Designing a minibinder against an S26 family signal peptidase

Target sequence: MGMLDAMAARVVAGATVEFKPTGSSMIPLIRSRQSVKVAPVDPSKLQVGDIVLARVHGSVYLHLVSALDVPGGRVQISNNRGQVNGWTGHDRVFGICVSVDGVTRPGAEGKMRTPEGEPQDR

Starting binder sequence: QSVEERRRRRFRRIAERLLRLVKRLGRKYGGDSRAFQEAEWQLKLLLKQLENGEVDFEEIARIARETFRYIRKFLRKVYKKHGLKPPLQ

Computed backbone of the complex, before any changes:
């Protein structure tokens, strides 16, 4: 149903998507009506502070990586208001925000997944 | 020139000054610190939005105030951590 679920499906299929998310949980990093670009990500390259499109406890969020469990292959997802959504595995981190209103996020380009025979689009 | 144009130029000048300061402090104290990179990014985002005439002025003023509040809070932490006085009296 939600916009983020639809975008996640496209990113899982290998697309880079551009859309305008809603809500206030990521202010001032992302505001309503700002255009975000989200690309497929290599989760092994994630760092604290990256903004990712990820599923936690059944819900899809466009939120911050707030902690890493490198040996366990997991990341903690939090909003920008100090509230933790939870830990999730690399297989549930679909994409990384590469820009907001065309302004490139620090370090995001080096974390994009290189397409190697993209999955068939559904 | 309109009141809005003068106020946009003022916001731009403030943002540019803060960006230079964040960059200078980052070189001296931060190395490749993600916190300094994030502060620079937010100022660059604001400067981009100030160039965009499509954004309503009340909206851009709100964005500028929120950005400056974040940056000033960040800078206070940097000054406290390194035993410095704020450069703006």
């Amino acid at each position: 149903m939600g916009m983020l679920d639809a975008m996640a499906a496209r990113v899982v299929a290998g697309a880079t998507v551009e859309f305008k998310p809603t809500g206030s949980s990521m202010i001032p990093l992302i505001r309503s009506r700002q255009s975000v670009k989200v690309a497929p990500v290599d989760p092994s390259k994630l760092q604290v502070g990256d903004i990712v499109l990820a599923r936690v406890h059944g819900s899809v969020y466009l939120h911050l990586v707030s902690a890493l469990d490198v040996p366990g292959g997991r990341v903690q997802i939090s909003n920008n208001r100090g509230q933790v959504n939870g830990w999730t595995g690399h297989d549930r981190v679909f994409g990384i925000c590469v820009s907001v209103d065309g302004v490139t996020r620090p370090g995001a380009e080096g974390k994009m997944r290189t397409p190697e025979g993209e999955p068939q689009d559904r | 020139q309109s009141v809005e144009e003068r106020r946009r130029r003022r916001f731009r000048r403030i943002a540019e000054r803060l960006l230079r300061l964040v960059k200078r402090l980052g070189r001296k104290y931060g190395g490749d610190s993600r916190a300094f990179q994030e502060a620079e990014w937010q100022l660059k985002l604001l400067l981009k939005q100030l160039e965009n005439g499509e954004v309503d002025f009340e909206e851009i003023a709100r964005i500028a105030r929120e950005t400056f509040r974040y940056i000033r809070k960040f800078l206070r932490k940097v000054y406290k951590k390194h035993g410095l006085k704020p450069p703006l009296q």

Nothing here has been assayed: all structures and all effects on binding are a model's predictions.

Round 1. The starting binder, our first reference, receives arginine in place of Lys44 and aspartate in place of Gln49, both in helix 2. Lys44 only grazes the target's Val103, and Gln49 its Gln34 and Asp101. After these mutations, predicted affinity is about level with the reference, so neither is kept. Arg44 remains marginal. Asp49 forms a salt bridge with the target's Arg31, but sits near the like-charged Asp101, and the binder's Glu66 loses its own bridge to Arg31. The gains and losses may simply cancel.

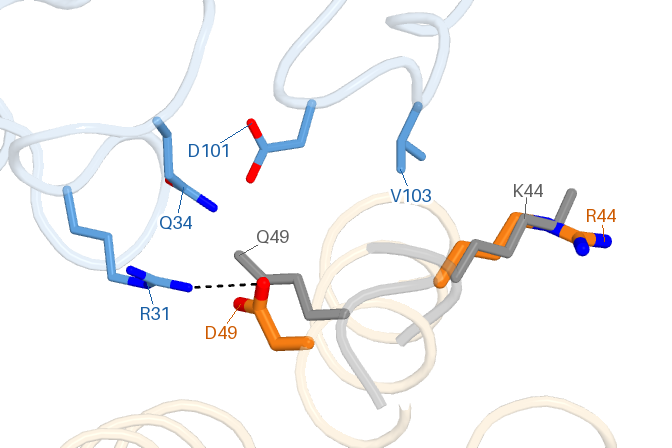
Aspartate in place of Gln49 and arginine in place of Lys44, with old side chains gray, new ones orange, and the target's Arg31, Gln34, Asp101 and Val103 blue. Throughout, dashed lines are the polar contacts of just the one model drawn; the text follows the consensus of the predictions, so the two can differ.

Round 2. Helix 2 takes leucine in place of Trp41 and phenylalanine in place of Leu45. Trp41 nestles among the target's Leu29, Val100, Val103, Arg105 and Pro106 and hydrogen-bonds to the backbone of Val103 and Thr104; Leu45 rests against Val100 and Val103. The variant is expected to bind far more weakly than the reference and is dropped. No reliable bound structure emerges. Leucine lacks tryptophan's broad ring and hydrogen-bond donor, and phenylalanine may crowd the valines, but either mutation could be responsible.

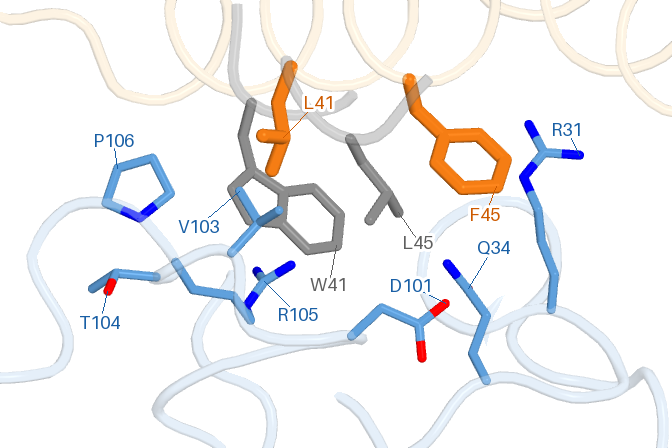
Leucine in place of Trp41 and phenylalanine in place of Leu45, with target residues including Val103, Thr104, Arg105 and Pro106.

Round 3. The mutations are aspartate in place of Gln49 and, in helix 3, glutamate in place of Ile63, which lies against the target's Arg31. Here the prediction is tighter binding, and this variant becomes the reference. Asp49 forms a salt bridge with Arg31 and a hydrogen bond with the target's Gln34. Glu63 pairs with the target's Arg31 and Arg33 and touches Ile27, while the binder's Glu66 leaves Arg31 for Pro28 and Arg81. Acidic side chains plausibly suit this arginine-rich loop, though neither mutation is tested alone.

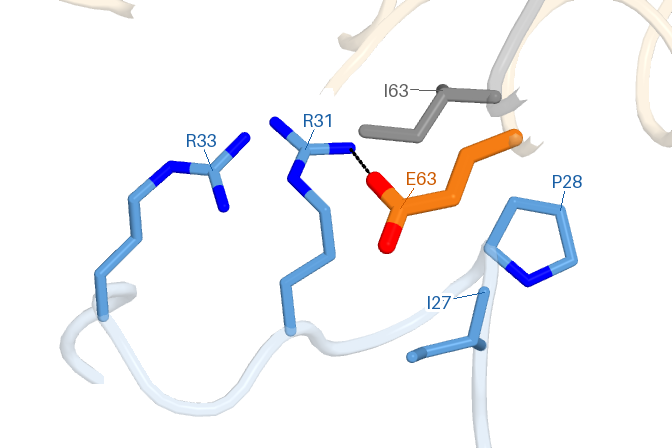
Glutamate in place of Ile63 near the target's Ile27, Pro28, Arg31 and Arg33, with the old binder laid onto the new pose.

Round 4. The binder takes threonine in place of Trp41, leucine in place of Lys48 and serine in place of Asp49. Trp41 fills its hydrophobic patch, Lys48 hydrogen-bonds to the backbone of the target's Asp101, and Asp49 pairs with Arg31. After these mutations, the model predicts a large loss of affinity, and the reference stands. Thr41 hardly reaches the target, Leu48 touches Asp101 without the hydrogen bond, and Ser49 hydrogen-bonds to Arg33. The binder's Glu63 also loses its bridge to Arg31. The emptied tryptophan site is a likely cause, among several.

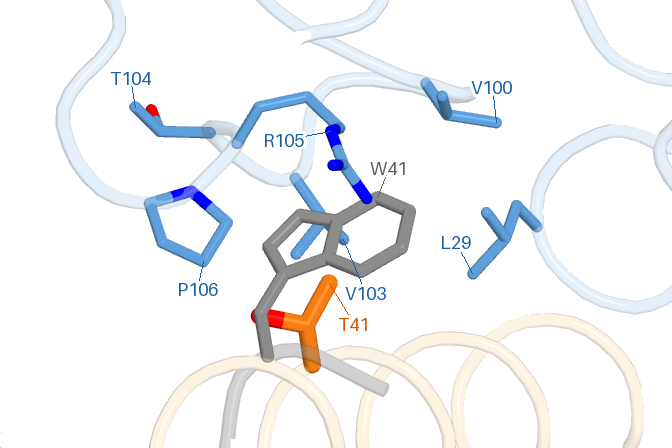
Threonine in place of Trp41, with the target's Leu29, Val100 and Val103 through Pro106.

Round 5. Helix 3 takes arginine in place of Glu66, which rests against the target's Pro28 and forms a salt bridge with Arg81. The variant is expected to bind more weakly than the reference and is set aside. Arg66 only brushes the target's Ile27 and Pro28, and the binder's Glu63 loses contact with Ile27 and its bridge to Arg33. A positive charge among the target's arginines, with little packing to compensate, probably accounts for the decline.

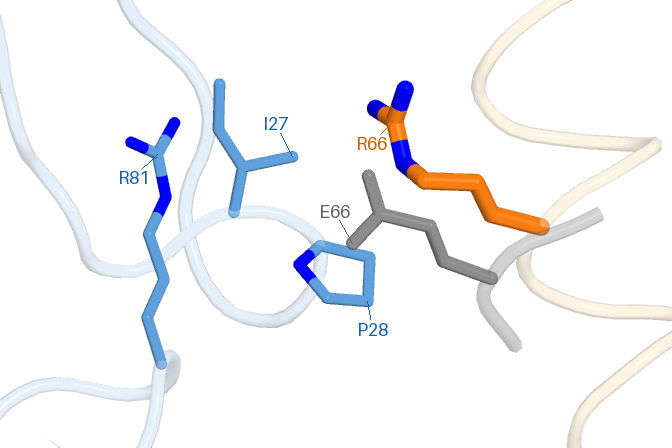
Arginine in place of Glu66, with the target's Ile27, Pro28 and Arg81.

Round 6. We have lysine in place of Arg34, lysine in place of Glu38 and alanine in place of Glu59. These binder residues form salt bridges with the target's Asp50, Arg105 and Arg33, respectively. The modelled result is much looser binding, and nothing is kept. The binder cannot be placed with confidence. Lys38 would bring a positive charge up to Arg105 and Ala59 cannot form a salt bridge, so several losses may add up.

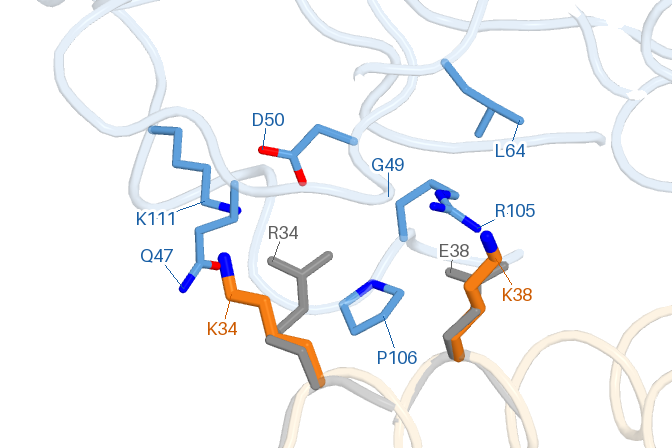
Lysine in place of both Arg34 and Glu38, with the variant laid onto the earlier design's pose near the target's Asp50, Arg105 and Lys111.

Round 7. The binder takes phenylalanine in place of Lys44, which skims the target's Val103, and alanine in place of Glu66, which meets Pro28 and Arg81. After these mutations, predicted affinity falls far below the reference, which is retained. There is no trustworthy complex to inspect. Alanine is probably too short to keep the contacts of position 66, but the phenylalanine's part is unknown.

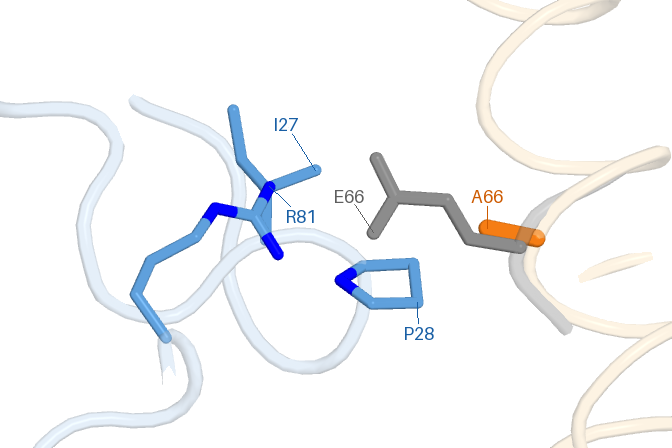
Alanine in place of Glu66, with the variant laid onto the earlier design's pose near the target's Ile27, Pro28 and Arg81.

Round 8. The only mutation is lysine in place of Arg34, the helix 2 residue that pairs with the target's Asp50 while lying near the positive Arg105 and Lys111. The variant is expected to bind more weakly than the reference and is discarded. Lys34 hydrogen-bonds to the target's Gln47 and loses the Asp50 bridge; the binder's Glu59 and Glu63 also release Arg33. Charge alone seems insufficient here: reaching Asp50 probably takes arginine's longer side chain and forked tip.

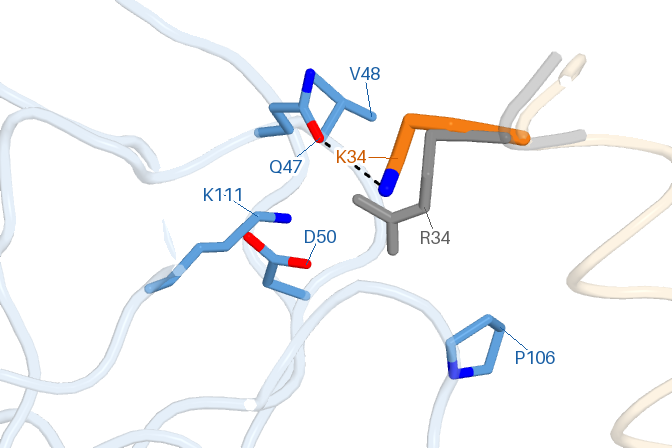
Lysine in place of Arg34, with the target's Gln47, Val48, Asp50, Pro106 and Lys111.

Round 9. The binder takes methionine in place of Trp41, whose ring lies between the target's Leu29 and the stretch from Val100 to Pro106. The prediction is far looser binding, so the reference stays. The model finds no convincing way to seat this variant. Because the mutation is made alone, it shows the design's dependence on Trp41. Methionine is hydrophobic too, so what matters is probably the ring's size and shape and its hydrogen bonding to the target's backbone.

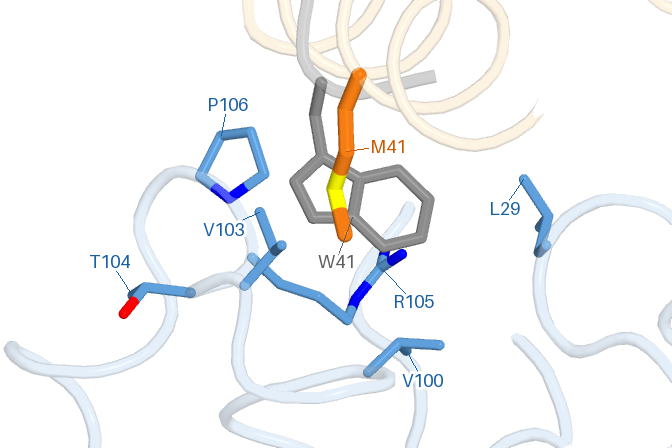
Methionine in place of Trp41, with the target's Leu29, Val100 and Val103 through Pro106.

Round 10. The mutations are asparagine in place of Arg34, the partner of the target's Asp50, and valine in place of Thr67, which lightly touches the target's Pro28 from helix 3. After these, a large drop in affinity is predicted, and both are rejected. Asn34 makes only glancing contact with the target's Gln47 and Val48. Val67 settles against Pro28, but the binder's Glu66 loses that contact. Losing the Asp50 bridge probably hurts, as in round 8, though valine may contribute.

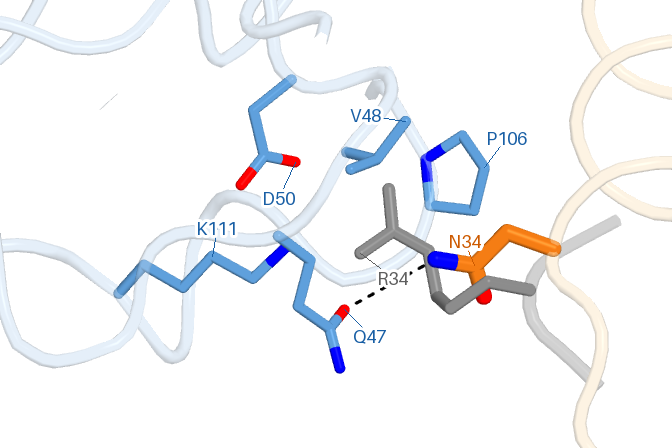
Asparagine in place of Arg34, with the target's Gln47, Val48, Asp50, Pro106 and Lys111.

Round 11. The binder takes glutamine in place of Glu38, which pairs with the target's Arg105, and aspartate in place of Glu66, which meets Pro28 and Arg81. The variant is expected to bind much more weakly than the reference and is not kept. Gln38 holds Arg105 by a hydrogen bond only. The shorter Asp66 gives up Pro28 and Arg81 and pairs with the target's Arg31. Both mutations look conservative, yet one removes a charge and the other shortens a reach, and either could be costly.

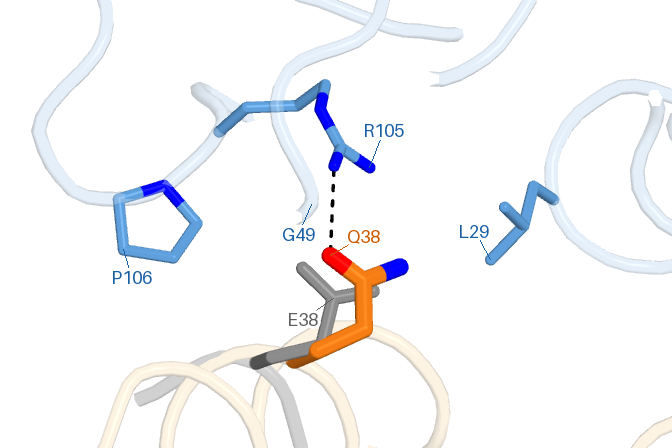
Glutamine in place of Glu38, with the target's Leu29, Gly49, Arg105 and Pro106.

Round 12. Helix 2 takes serine in place of Glu38, the partner of the target's Arg105, and arginine in place of Lys44, at the fringe of Val103. The model predicts far looser binding, and the reference is unchanged. No dependable bound arrangement is found. Since Arg44 was part of a neutral pair in round 1, suspicion falls on the short, uncharged serine, which cannot form the salt bridge.

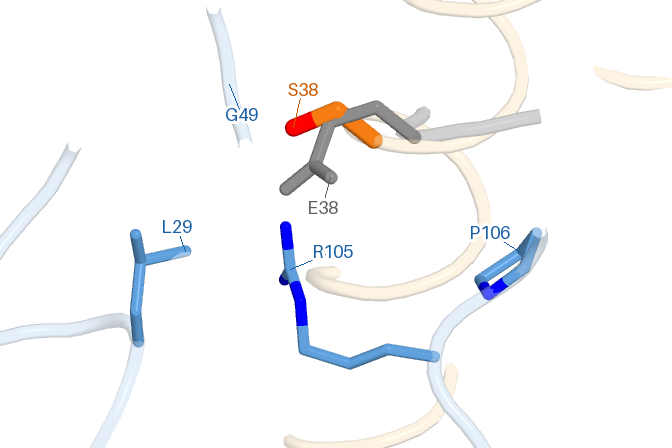
Serine in place of Glu38, with the target's Leu29, Gly49, Arg105 and Pro106.

Round 13. Helix 3 takes methionine in place of Glu66, which touches the target's Pro28 and pairs with Arg81. After this mutation, the binder shows a predicted gain in affinity and becomes the reference. Met66 gives up the salt bridge and lies against both Ile27 and Pro28 of the target. This site appears to reward a long nonpolar side chain more than an ion pair. That fits the earlier variants here: arginine is long but charged, while alanine and aspartate are short.

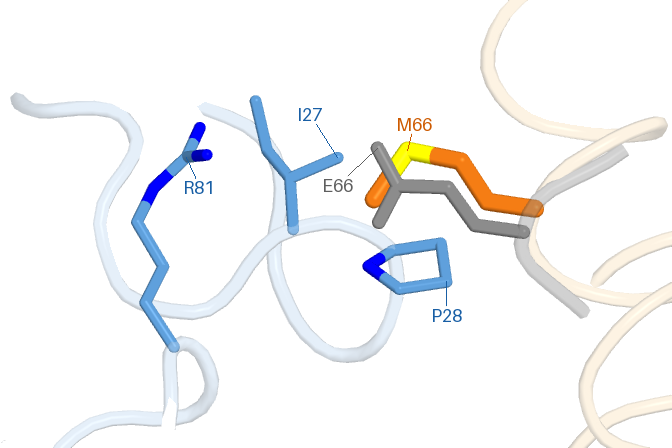
Methionine in place of Glu66, with the target's Ile27, Pro28 and Arg81.

Round 14. The binder takes lysine in place of Arg8, leucine in place of Gln42 and valine in place of Glu63. Arg8, in helix 1, has no lasting contact with the target; Gln42 touches the target's Leu29; Glu63 touches Ile27 and pairs with Arg31. The variant is expected to bind more strongly than the reference and replaces it. Lys8 stays out of the interface, while Leu42 covers both Pro28 and Leu29. Val63 rests against Arg31 without a salt bridge, joined by the binder's Val55 and Glu59. Added nonpolar packing is a plausible explanation, though no single mutation can be credited.

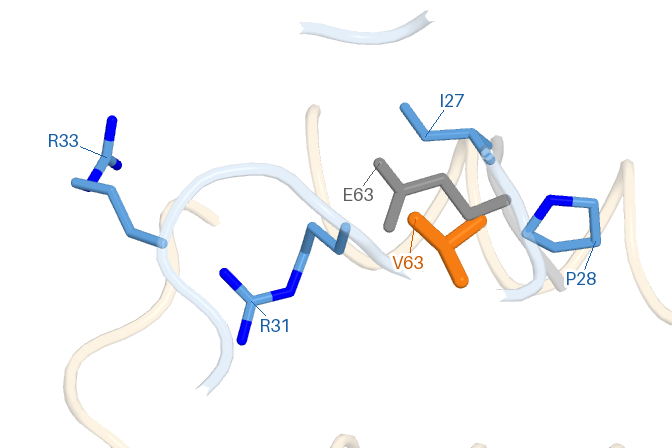
Valine in place of Glu63, with the target's Ile27, Pro28, Arg31 and Arg33.

Round 15. We have tyrosine in place of Gln37, aspartate in place of Leu42 and alanine in place of Glu59. These binder residues lie against the target's Pro106, its Pro28 and Leu29, and its Arg31, respectively. The computed result is much looser binding, and all are dropped. The position of the binder becomes uncertain. Aspartate would press a charge against a nonpolar surface, a likely penalty, but the bulkier tyrosine and the smaller alanine may also matter.

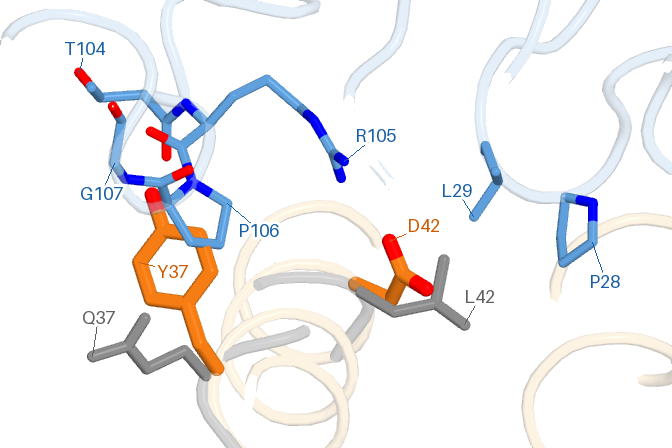
Aspartate in place of Leu42 and tyrosine in place of Gln37, with the variant laid onto the earlier design's pose near the target's Pro28, Leu29 and Pro106.

Round 16. The binder takes glutamate in place of Gln37, which touches the target's Pro106, and glutamate in place of Asp49, which pairs with Arg31 near Asp101. After these mutations, predicted affinity is lower than that of the reference, which stands. Glu37 still touches Pro106, and Glu49 keeps the salt bridge, remains near Asp101 and adds a hydrogen bond to the target's Gln34. These contacts do not explain the loss.

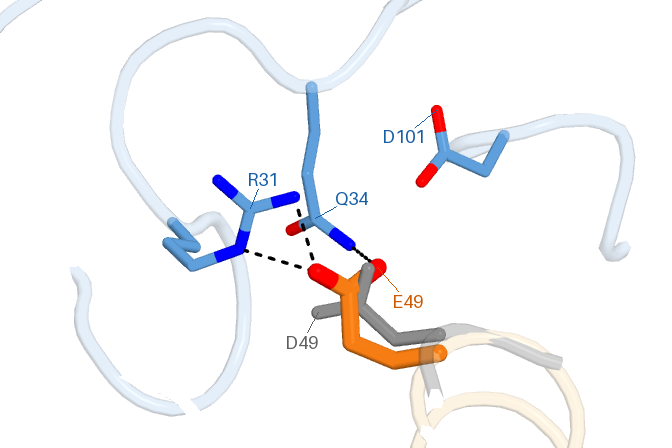
Glutamate in place of Asp49, with the target's Arg31, Gln34 and Asp101.

The best design is the one from round 14. It differs from the start by Lys8, Leu42, Asp49, Val63 and Met66, and is predicted to bind far better, with a confidently modelled interface.

Final binder sequence: QSVEERRKRRFRRIAERLLRLVKRLGRKYGGDSRAFQEAEWLLKLLLKDLENGEVDFEEIARVARMTFRYIRKFLRKVYKKHGLKPPLQ

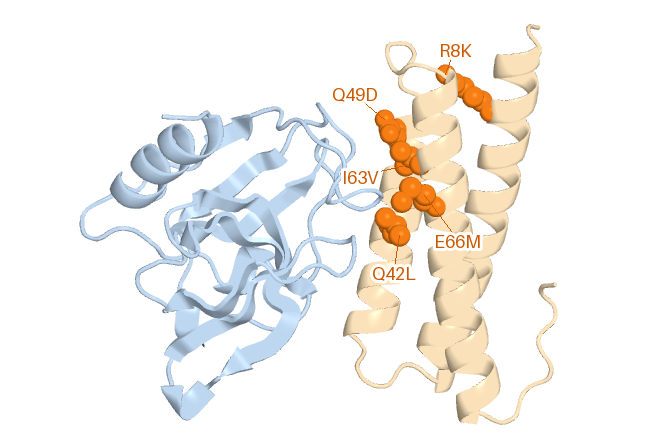
The whole final complex, with the target pale blue, the binder pale orange and the side chains that differ from the start as orange spheres.

For this target, the predictions favor a helix 2 anchored by tryptophan at binder position 41, covering the hydrophobic patch and hydrogen-bonding to the backbone of the target's Val103 and Thr104, with Leu45 beside it. They favor arginine at binder position 34 for the target's Asp50, and glutamate at 38 for its Arg105, although position 38 was only changed alongside others.

Along the target's loop from Ile27 to Arg31, they favor nonpolar side chains: methionine at binder position 66 and, on less direct evidence, leucine at 42 and valine at 63, with aspartate at 49 supplying the salt bridge to Arg31. They argue against shrinking the tryptophan, replacing Arg34 even with lysine, or putting a positive charge at 66. More tentatively, they disfavor removing the negative charge at 38, placing one at 42, or using a short side chain at 66.